# A nanobody against a mycobacterial AraC/XylS-type domain

The binder covers a largely helical surface of its target, an HTH araC/xylS-type domain-containing protein from an unclassified Mycobacterium. Mostly nonpolar side chains form the middle of this surface, and two short loops border it. The binder is a nanobody of 122 residues, and both chains are numbered sequentially, without an antibody numbering scheme.

Target sequence: MAAALAYTKEHLDSVTSEEVSRAVAVSERTLRRLFAETIGISWRTYLLHARMLRAMALLAGPEQSVQATATAVGFENLSSFTRCFSQFCGQTPSAYRARAREEL

Starting design: QVQLQESGGGSVQAGGSLKLSCAASGRTFGIAPMGWFRQAPGQDREFVATISIVGVTDYADSVKGRFTISRDNAKNTGYLQMNSLKPEDTAVYYCAAALFYYSRDESGYQYWGQGTQVTVSS

This is the structural model for those sequences.
Amino acid sequence: MAAALAYTKEHLDSVTSEEVSRAVAVSERTLRRLFAETIGISWRTYLLHARMLRAMALLAGPEQSVQATATAVGFENLSSFTRCFSQFCGQTPSAYRARAREEL
Amino acid sequence: QVQLQESGGGSVQAGGSLKLSCAASGRTFGIAPMGWFRQAPGQDREFVATISIVGVTDYADSVKGRFTISRDNAKNTGYLQMNSLKPEDTAVYYCAAALFYYSRDESGYQYWGQGTQVTVSS
């Protein structure tokens, strides 16, 4: 399990469940079972969560655009990223970035 | 795998104050929103307040200006400060948490505490 989490975090921008399964030498069915039993959520839900946490860290950092952040965490377009981030944080990526930079 | 434990409930007279706490334990990885819901006897559970992982808050109209939700992410703990309490605030208060969605809807929360009783006497 720890190896699957680590691999996913290292490859957030492009990773698939098939790639994770191969990297940790289990079937996709076994990977699904391990996530359900150990974490209580799907691998896809874990991936989205990890992407959003990374996006928060990037947006709080200096000189990181919203668009560059969306690409860095594996979103193909800005509108999908903005919607997902807003559901996760309760505010838009732009609003979060402005607020995070004021507090630095 | 996440366990939530409420505390701070009790009895107060109308106009009084209470502060509820919700401690999260277990695999607390990535708890995003934390919320409070309440249920009076014979009624449906209703939304009270929610706070996002970055501190964005939302409140039910019935508690705006009287209740304040907050969180301490380092302690994995949420709080509900309840001021100017009214008899209609009498209910079991439930802490809720989710891994992802910021929501007013109880269906958006995957983890729930056992509840703490709040009783407000007139």

At the start, the binder's CDR1 loop meets target Thr38, Tyr46, His49 and Phe88. CDR2 covers target Met56, Phe88 through Gln91, Tyr96 and Arg99. CDR3 reaches from target Ile41, across the middle, to Gln87 and Gly90.

All structures and outcomes here are computed predictions, not laboratory measurements. Each trial alters the running best, initially the starting design, and only improvements are carried forward.

## CDR2 and the surface around target Cys89

Trial 1. With V56S, the binder likely ranks below the running best. Binder Val56 rests against target Gly90 and Gln91, and the serine variant cannot be placed reliably. A smaller, polar side chain may cover this loop less well.

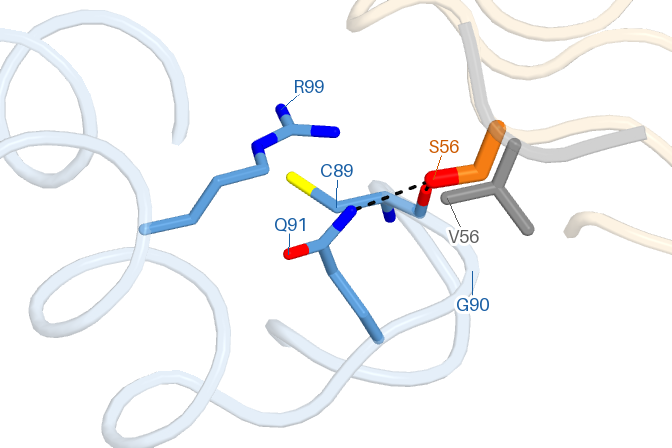
V56S beside target Cys89, Gly90, Gln91 and Arg99, with the old side chain gray, the new one orange and target residues blue. Dashes in these pictures mark polar contacts in a single prediction; the text follows the consensus of the predictions, so the two can differ.

Trial 2. In this model, V54P with Y111V appears to leave the binder worse at binding. Binder Val54 touches target Met56, Cys89 and Tyr96, and its backbone hydrogen-bonds to Arg99, while binder Tyr111 only grazes target Ile39. The variant's pose is uncertain. Proline might distort the CDR2 backbone, but either substitution could be responsible.

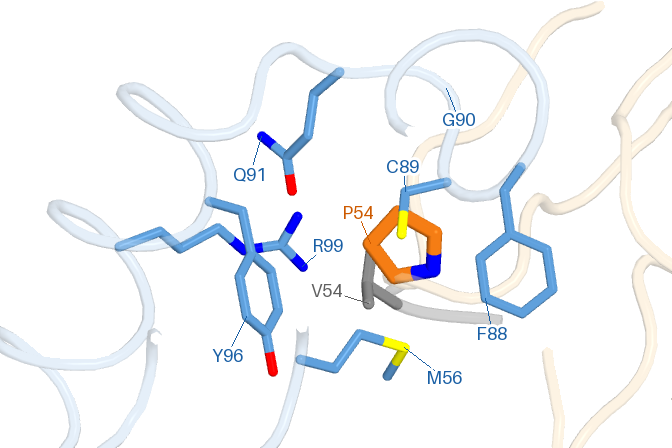
V54P, laid onto the earlier design's pose, near target Met56, Cys89, Tyr96 and Arg99.

Trial 3. Following S52W, the binder is predicted to bind less tightly. Binder Ser52 sits against target Cys89 and hydrogen-bonds to its backbone. No dependable pose emerges with tryptophan, which lacks the hydroxyl and is probably too large for so close an approach.

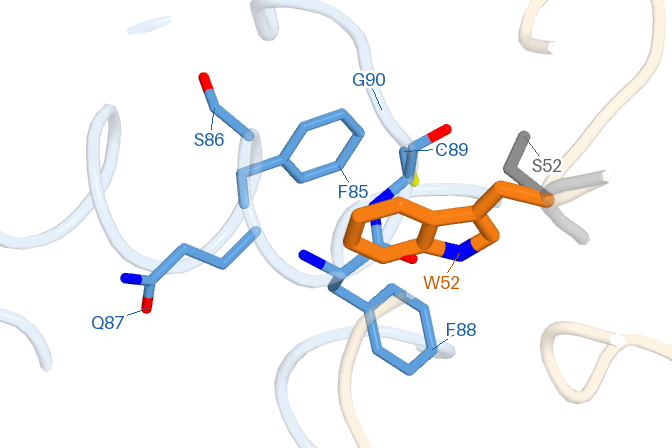
S52W, laid onto the earlier design's pose, beside target Phe85 through Gly90.

## CDR1 and target His49

Trial 4. With G30R and I31F together, interaction is predicted to be disfavoured. The backbone of binder Gly30 hydrogen-bonds to target His49, which binder Ile31 only brushes. The variant has no clear placement. Two larger side chains may crowd the loop, though their effects cannot be separated.

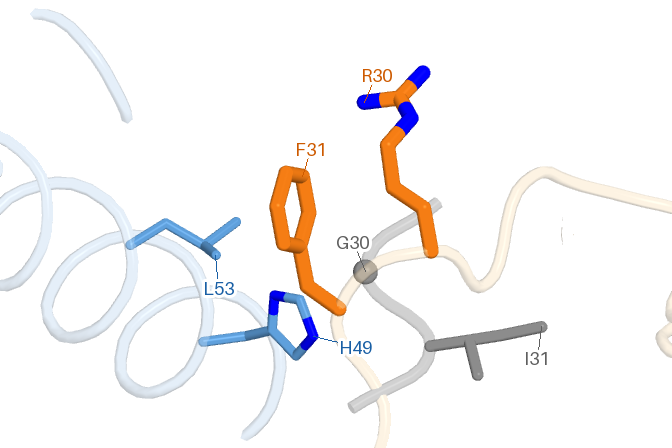
G30R and I31F with target His49 and Leu53.

Trial 5. For G30Q, the computed consequence for complex formation is a large gain. Binder Gln30 keeps the backbone hydrogen bond to target His49 and adds packing against Leu53. Binder Phe29 trades target His49 for Leu5, and binder Ile53 gains target Cys89. The benefit may come from added packing, or from a loop that is less flexible without glycine. G30Q is carried forward.

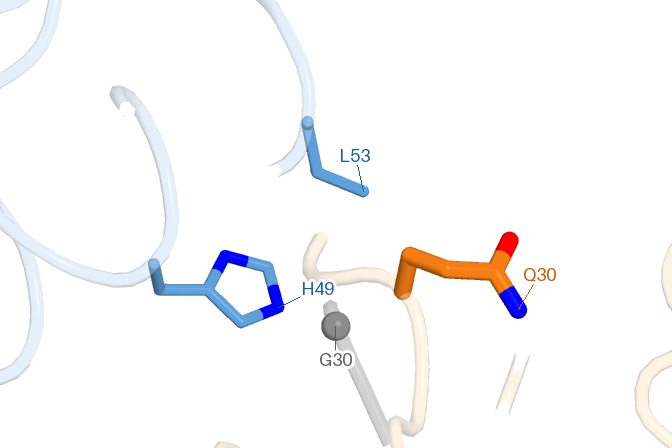
G30Q with target His49 and Leu53.

## CDR2 and CDR3 around target Phe88

Trial 6. Relative to the running best, F100Q with Y101N probably binds far worse. Binder Phe100 lies among target Leu48, His49, Met52, Cys84 and Phe88, and binder Tyr101 leans on target Gln87. The new contacts cannot be assigned with confidence. A polar amide plausibly suits this mostly hydrophobic patch poorly, although Y101N may contribute.

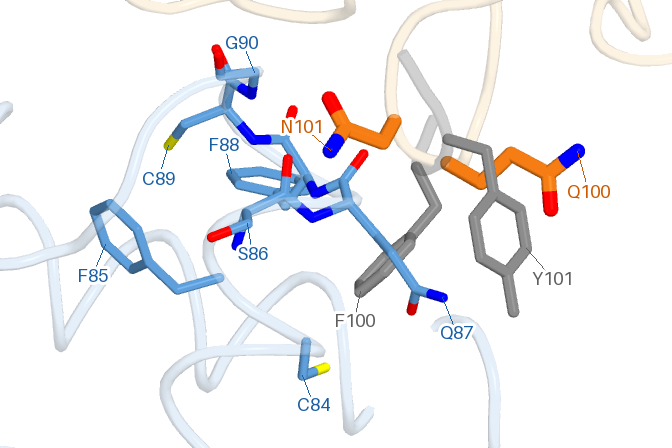
F100Q and Y101N, laid onto the earlier design's pose, beside target Cys84 through Gly90.

Trial 7. With V54G, the binder likely ranks far below the running best. Binder Val54 by now contacts target Met56, Cys89, Gln91 and Tyr96, with its backbone bonded to Arg99. The glycine variant yields no trustworthy pose. Removing the side chain probably both sacrifices packing and loosens the backbone that makes this hydrogen bond.

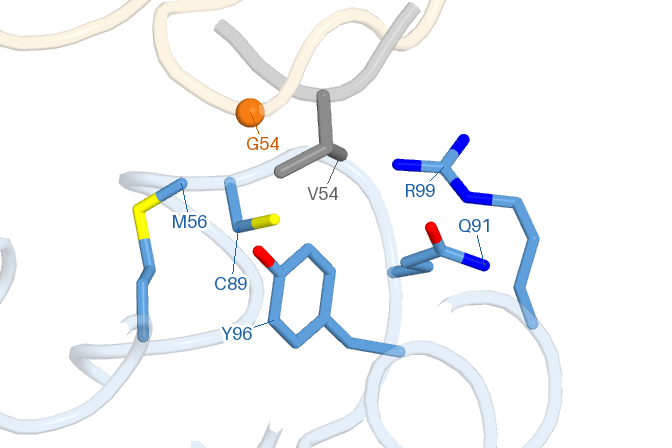
V54G with target Met56, Cys89, Gln91, Tyr96 and Arg99.

Trial 8. In this model, Y101H with Y102E appears to leave the binder much worse at binding. Binder Tyr101 touches target Gln87, while binder Tyr102 makes a backbone-to-backbone hydrogen bond with that residue and covers target Gly90. How the variant sits is unresolved. Replacing a ring with a charge at 102 may be costly, but the pair does not isolate it.

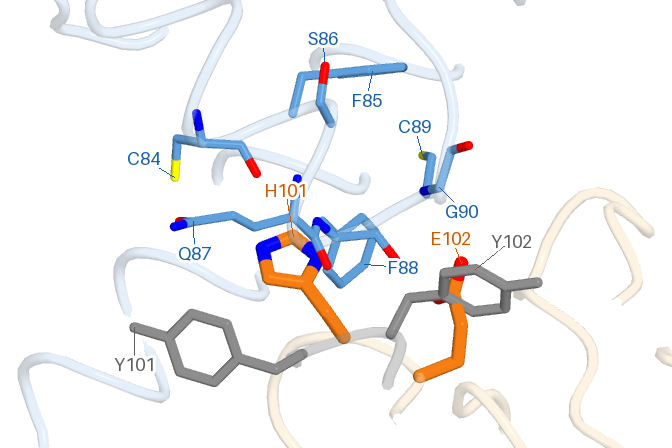
Y101H and Y102E, laid onto the earlier design's pose, beside target Cys84 through Gly90.

Trial 9. Following I53M, the binder is expected to bind less tightly. Binder Ile53 contacts target Met56, Phe88 and Cys89. Methionine keeps the first two but exchanges Cys89 for target Leu53, which binder Gln30 stops touching. Both side chains are hydrophobic, so isoleucine's compact, branched shape seems to matter.

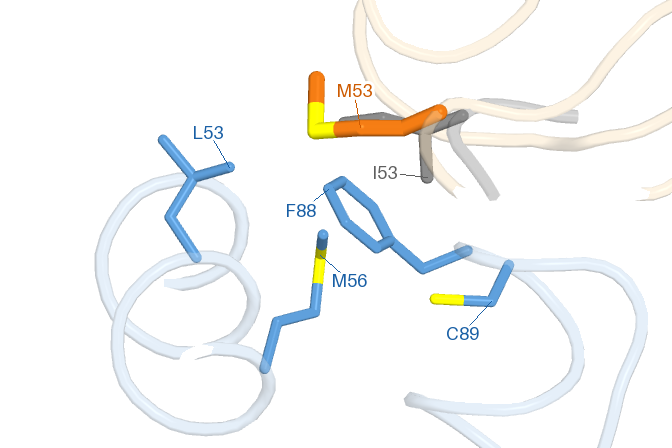
I53M with target Leu53, Met56, Phe88 and Cys89.

Trial 10. Under Y101V, predicted interaction is essentially unaffected. Binder Tyr101 lies against target Gln87, which valine scarcely reaches, and binder Val54 loses target Met56. The ring at 101 therefore looks dispensable, although tyrosine stays in the running best.

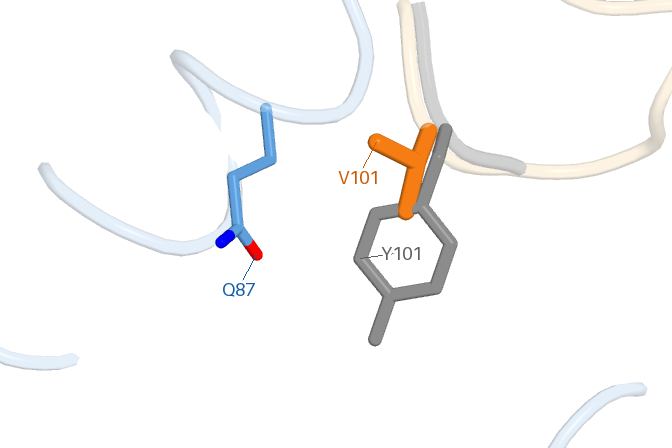
Y101V with target Gln87.

Trial 11. F100M makes no appreciable difference to computed complex formation. Methionine retains target Leu48, His49 and Phe88 but gives up Met52 and Cys84, and binder Phe29 loses target Leu5. A flexible hydrophobic side chain can apparently stand in for the ring. Binder Phe100 is retained.

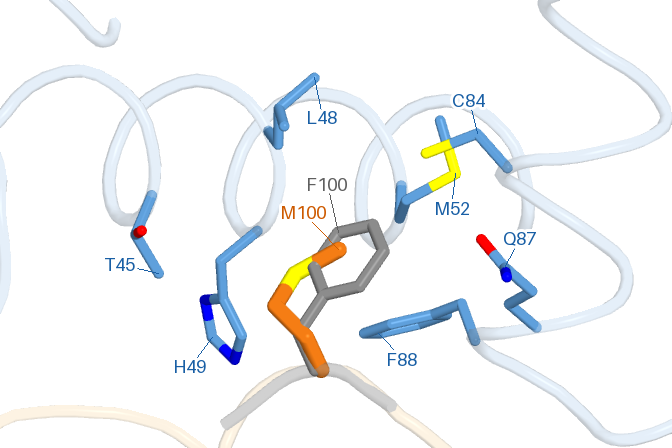
F100M with target Leu48, His49, Met52, Cys84 and Phe88.

Trial 12. Relative to the running best, S52D with Y111R probably binds far worse. Binder Ser52 hydrogen-bonds to the backbone of target Cys89, whereas binder Tyr111 only skims target Ile39 and Ile41. The variant's arrangement is too uncertain to read. Burying aspartate's charge against the target backbone is a plausible cause, though a cost from the arginine cannot be excluded.

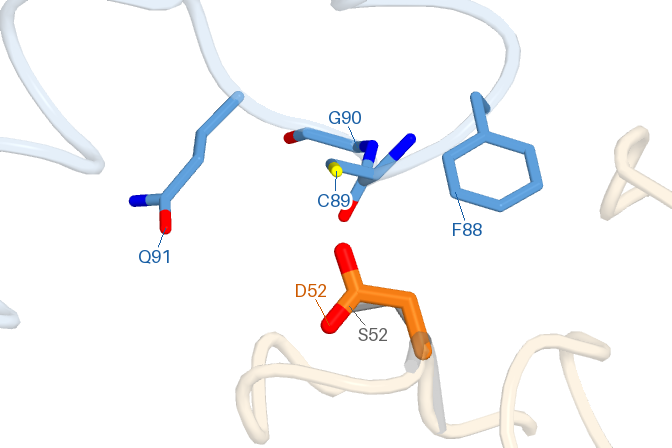
S52D, laid onto the earlier design's pose, beside target Phe88 through Gln91.

## The borders near target Ile41 and Gly90

Trial 13. With V56T and L99S, the binder likely ranks below the running best. Binder Val56 lies on target Gly90 and Gln91; threonine keeps Gly90 and hydrogen-bonds to Gln91 and the Cys89 backbone. Binder Leu99 packs against target Ile41 and His49, whereas serine offers only a backbone hydrogen bond to His49.

CDR1 also rearranges. Binder Gln30 leaves target His49 and Leu53 to bond with the Ile39 backbone, binder Phe29 loses target Leu5 and takes up a backbone bond to His49, and binder Arg27 gains target Ile39. The new hydrogen bonds may not repay the lost packing, since polar groups must shed water to form them. Neither substitution can be blamed alone.

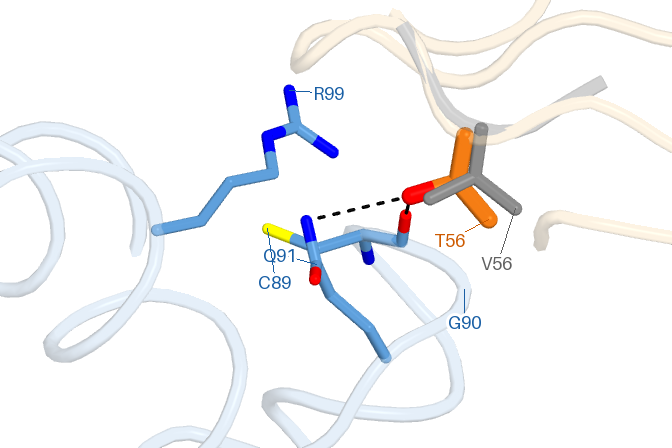
V56T with target Cys89, Gly90, Gln91 and Arg99.

Trial 14. In this model, F29Y appears to leave the binder no better or worse at binding. Binder Phe29 contacts target Leu5, Ile39 and Tyr46, and tyrosine keeps all but Tyr46. The hydroxyl seems tolerated without finding a partner on the target, and the substitution is not kept.

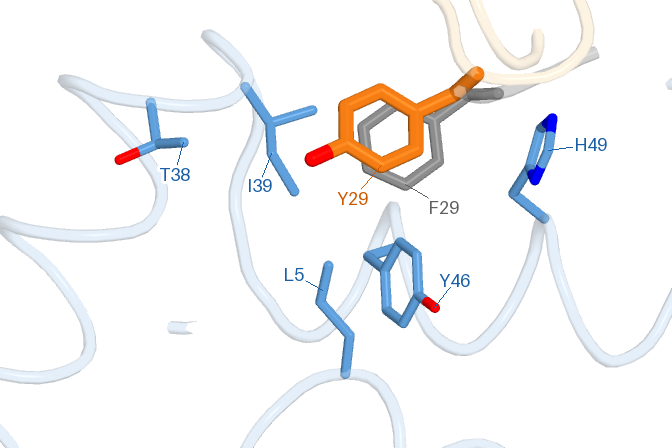
F29Y with target Leu5, Thr38, Ile39, Tyr46 and His49.

Trial 15. Following F29M and V54A, the binder is predicted to bind more tightly. At binder position 29, methionine keeps target Tyr46 and exchanges Leu5 and Ile39 for Ile41 and His49. Binder Ala54 gives up valine's contacts with target Met56 and Gln91 but preserves Cys89, Tyr96 and the backbone bond to Arg99. Methionine may mould better to the helix, and a methyl group at 54 may supply what glycine lacks. The credit cannot be divided, and both substitutions are carried forward.

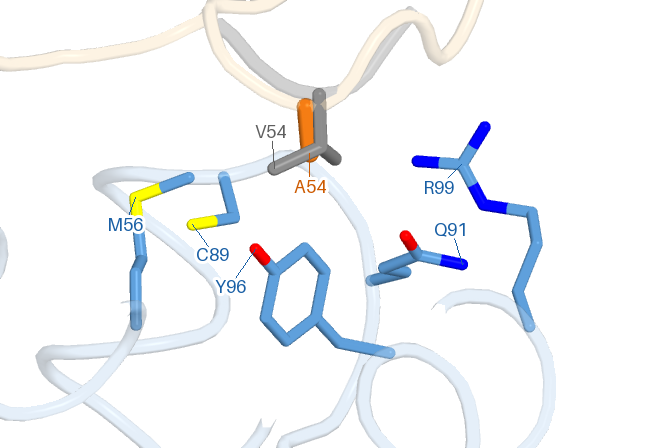
V54A with target Met56, Cys89, Gln91, Tyr96 and Arg99.

Trial 16. Under Y102R, interaction is expected to be disfavoured. Binder Tyr102 pairs its backbone with that of target Gln87 and lies over Gly90, while arginine makes no lasting contact. A new hydrogen bond from binder Tyr111 to the target Ile39 backbone does not compensate. A flat ring resting on glycine may help hold the backbone pairing in place.

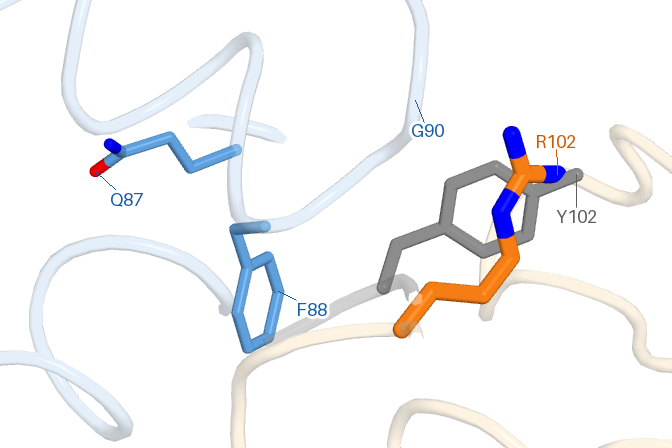
Y102R with target Gln87, Phe88 and Gly90.

Trial 17. For L99Y, the modelled consequence for complex formation is a gain. Leucine and tyrosine both rest against target Ile41, and binder Gln30 loses target Leu53, so the contacts do not explain the improvement. They do suggest that the Leu53 contact is not essential. L99Y is carried forward.

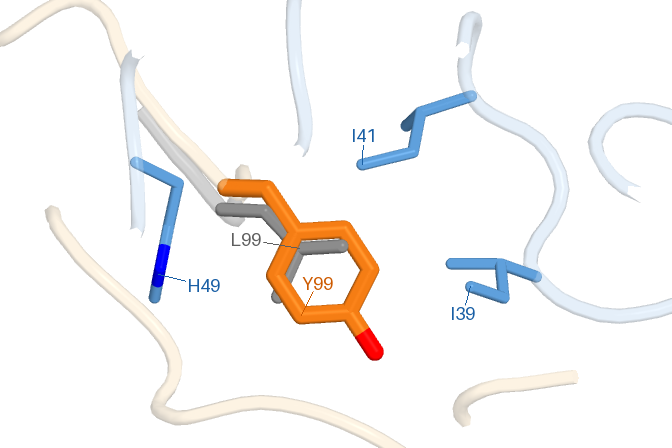
L99Y with target Ile39, Ile41 and His49.

## CDR2 between target Met56 and Cys89

Trial 18. Relative to the running best, S52M with I53F probably binds far worse. Binder Ser52 bonds to the target Cys89 backbone, and binder Ile53 fits against target Met56, Phe88 and Cys89. The variant cannot be positioned with any certainty. Losing the hydroxyl and enlarging both neighbours may spoil a close fit, consistent with the single substitutions at these positions.

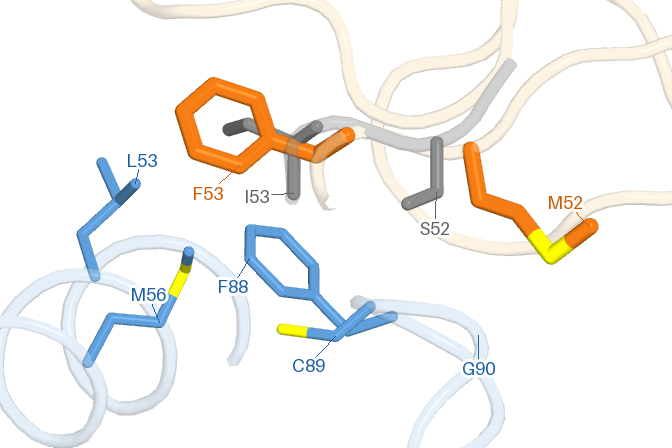
S52M and I53F with target Leu53, Met56, Phe88, Cys89 and Gly90.

## The whole interface

The overall best design comes from trial 17 and carries F29M, G30Q, V54A and L99Y. It is predicted to bind far better than the starting design, and its interface is modelled with confidence.

Final design: QVQLQESGGGSVQAGGSLKLSCAASGRTMQIAPMGWFRQAPGQDREFVATISIAGVTDYADSVKGRFTISRDNAKNTGYLQMNSLKPEDTAVYYCAAAYFYYSRDESGYQYWGQGTQVTVSS

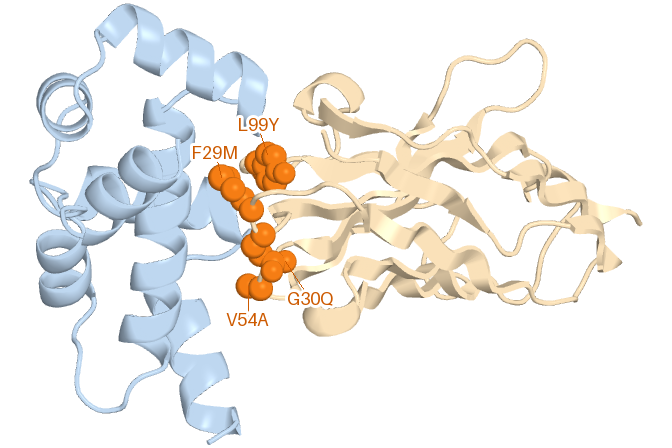
The final complex, with the target pale blue, the binder pale orange and side chains that differ from the start as orange spheres.

The predictions favour hydrophobic cover around target Phe88, edged by hydrogen bonds involving backbone atoms at target His49, Gln87, Cys89 and Arg99. In the middle, binder position 100 suits a sizeable nonpolar side chain, either phenylalanine or methionine. Elsewhere in CDR3, tyrosine is preferred to leucine at 99 and to arginine at 102, while 101 accepts valine as readily as tyrosine.

In CDR2, the predictions favour compact side chains: serine at 52, isoleucine at 53, alanine or valine at 54, and valine at 56. In CDR1, glutamine at 30 gives the only large predicted gain from a single trial, and methionine at 29 is favoured in company with alanine at 54.

On the binder, the single substitutions argue against tryptophan at 52, methionine at 53, glycine at 54, serine at 56 and arginine at 102. Less directly, the paired substitutions warn against charge at 52 or 102, added bulk across 52 and 53, proline at 54, and trading nonpolar packing for polar groups at 56, 99 or 100, even when new hydrogen bonds appear.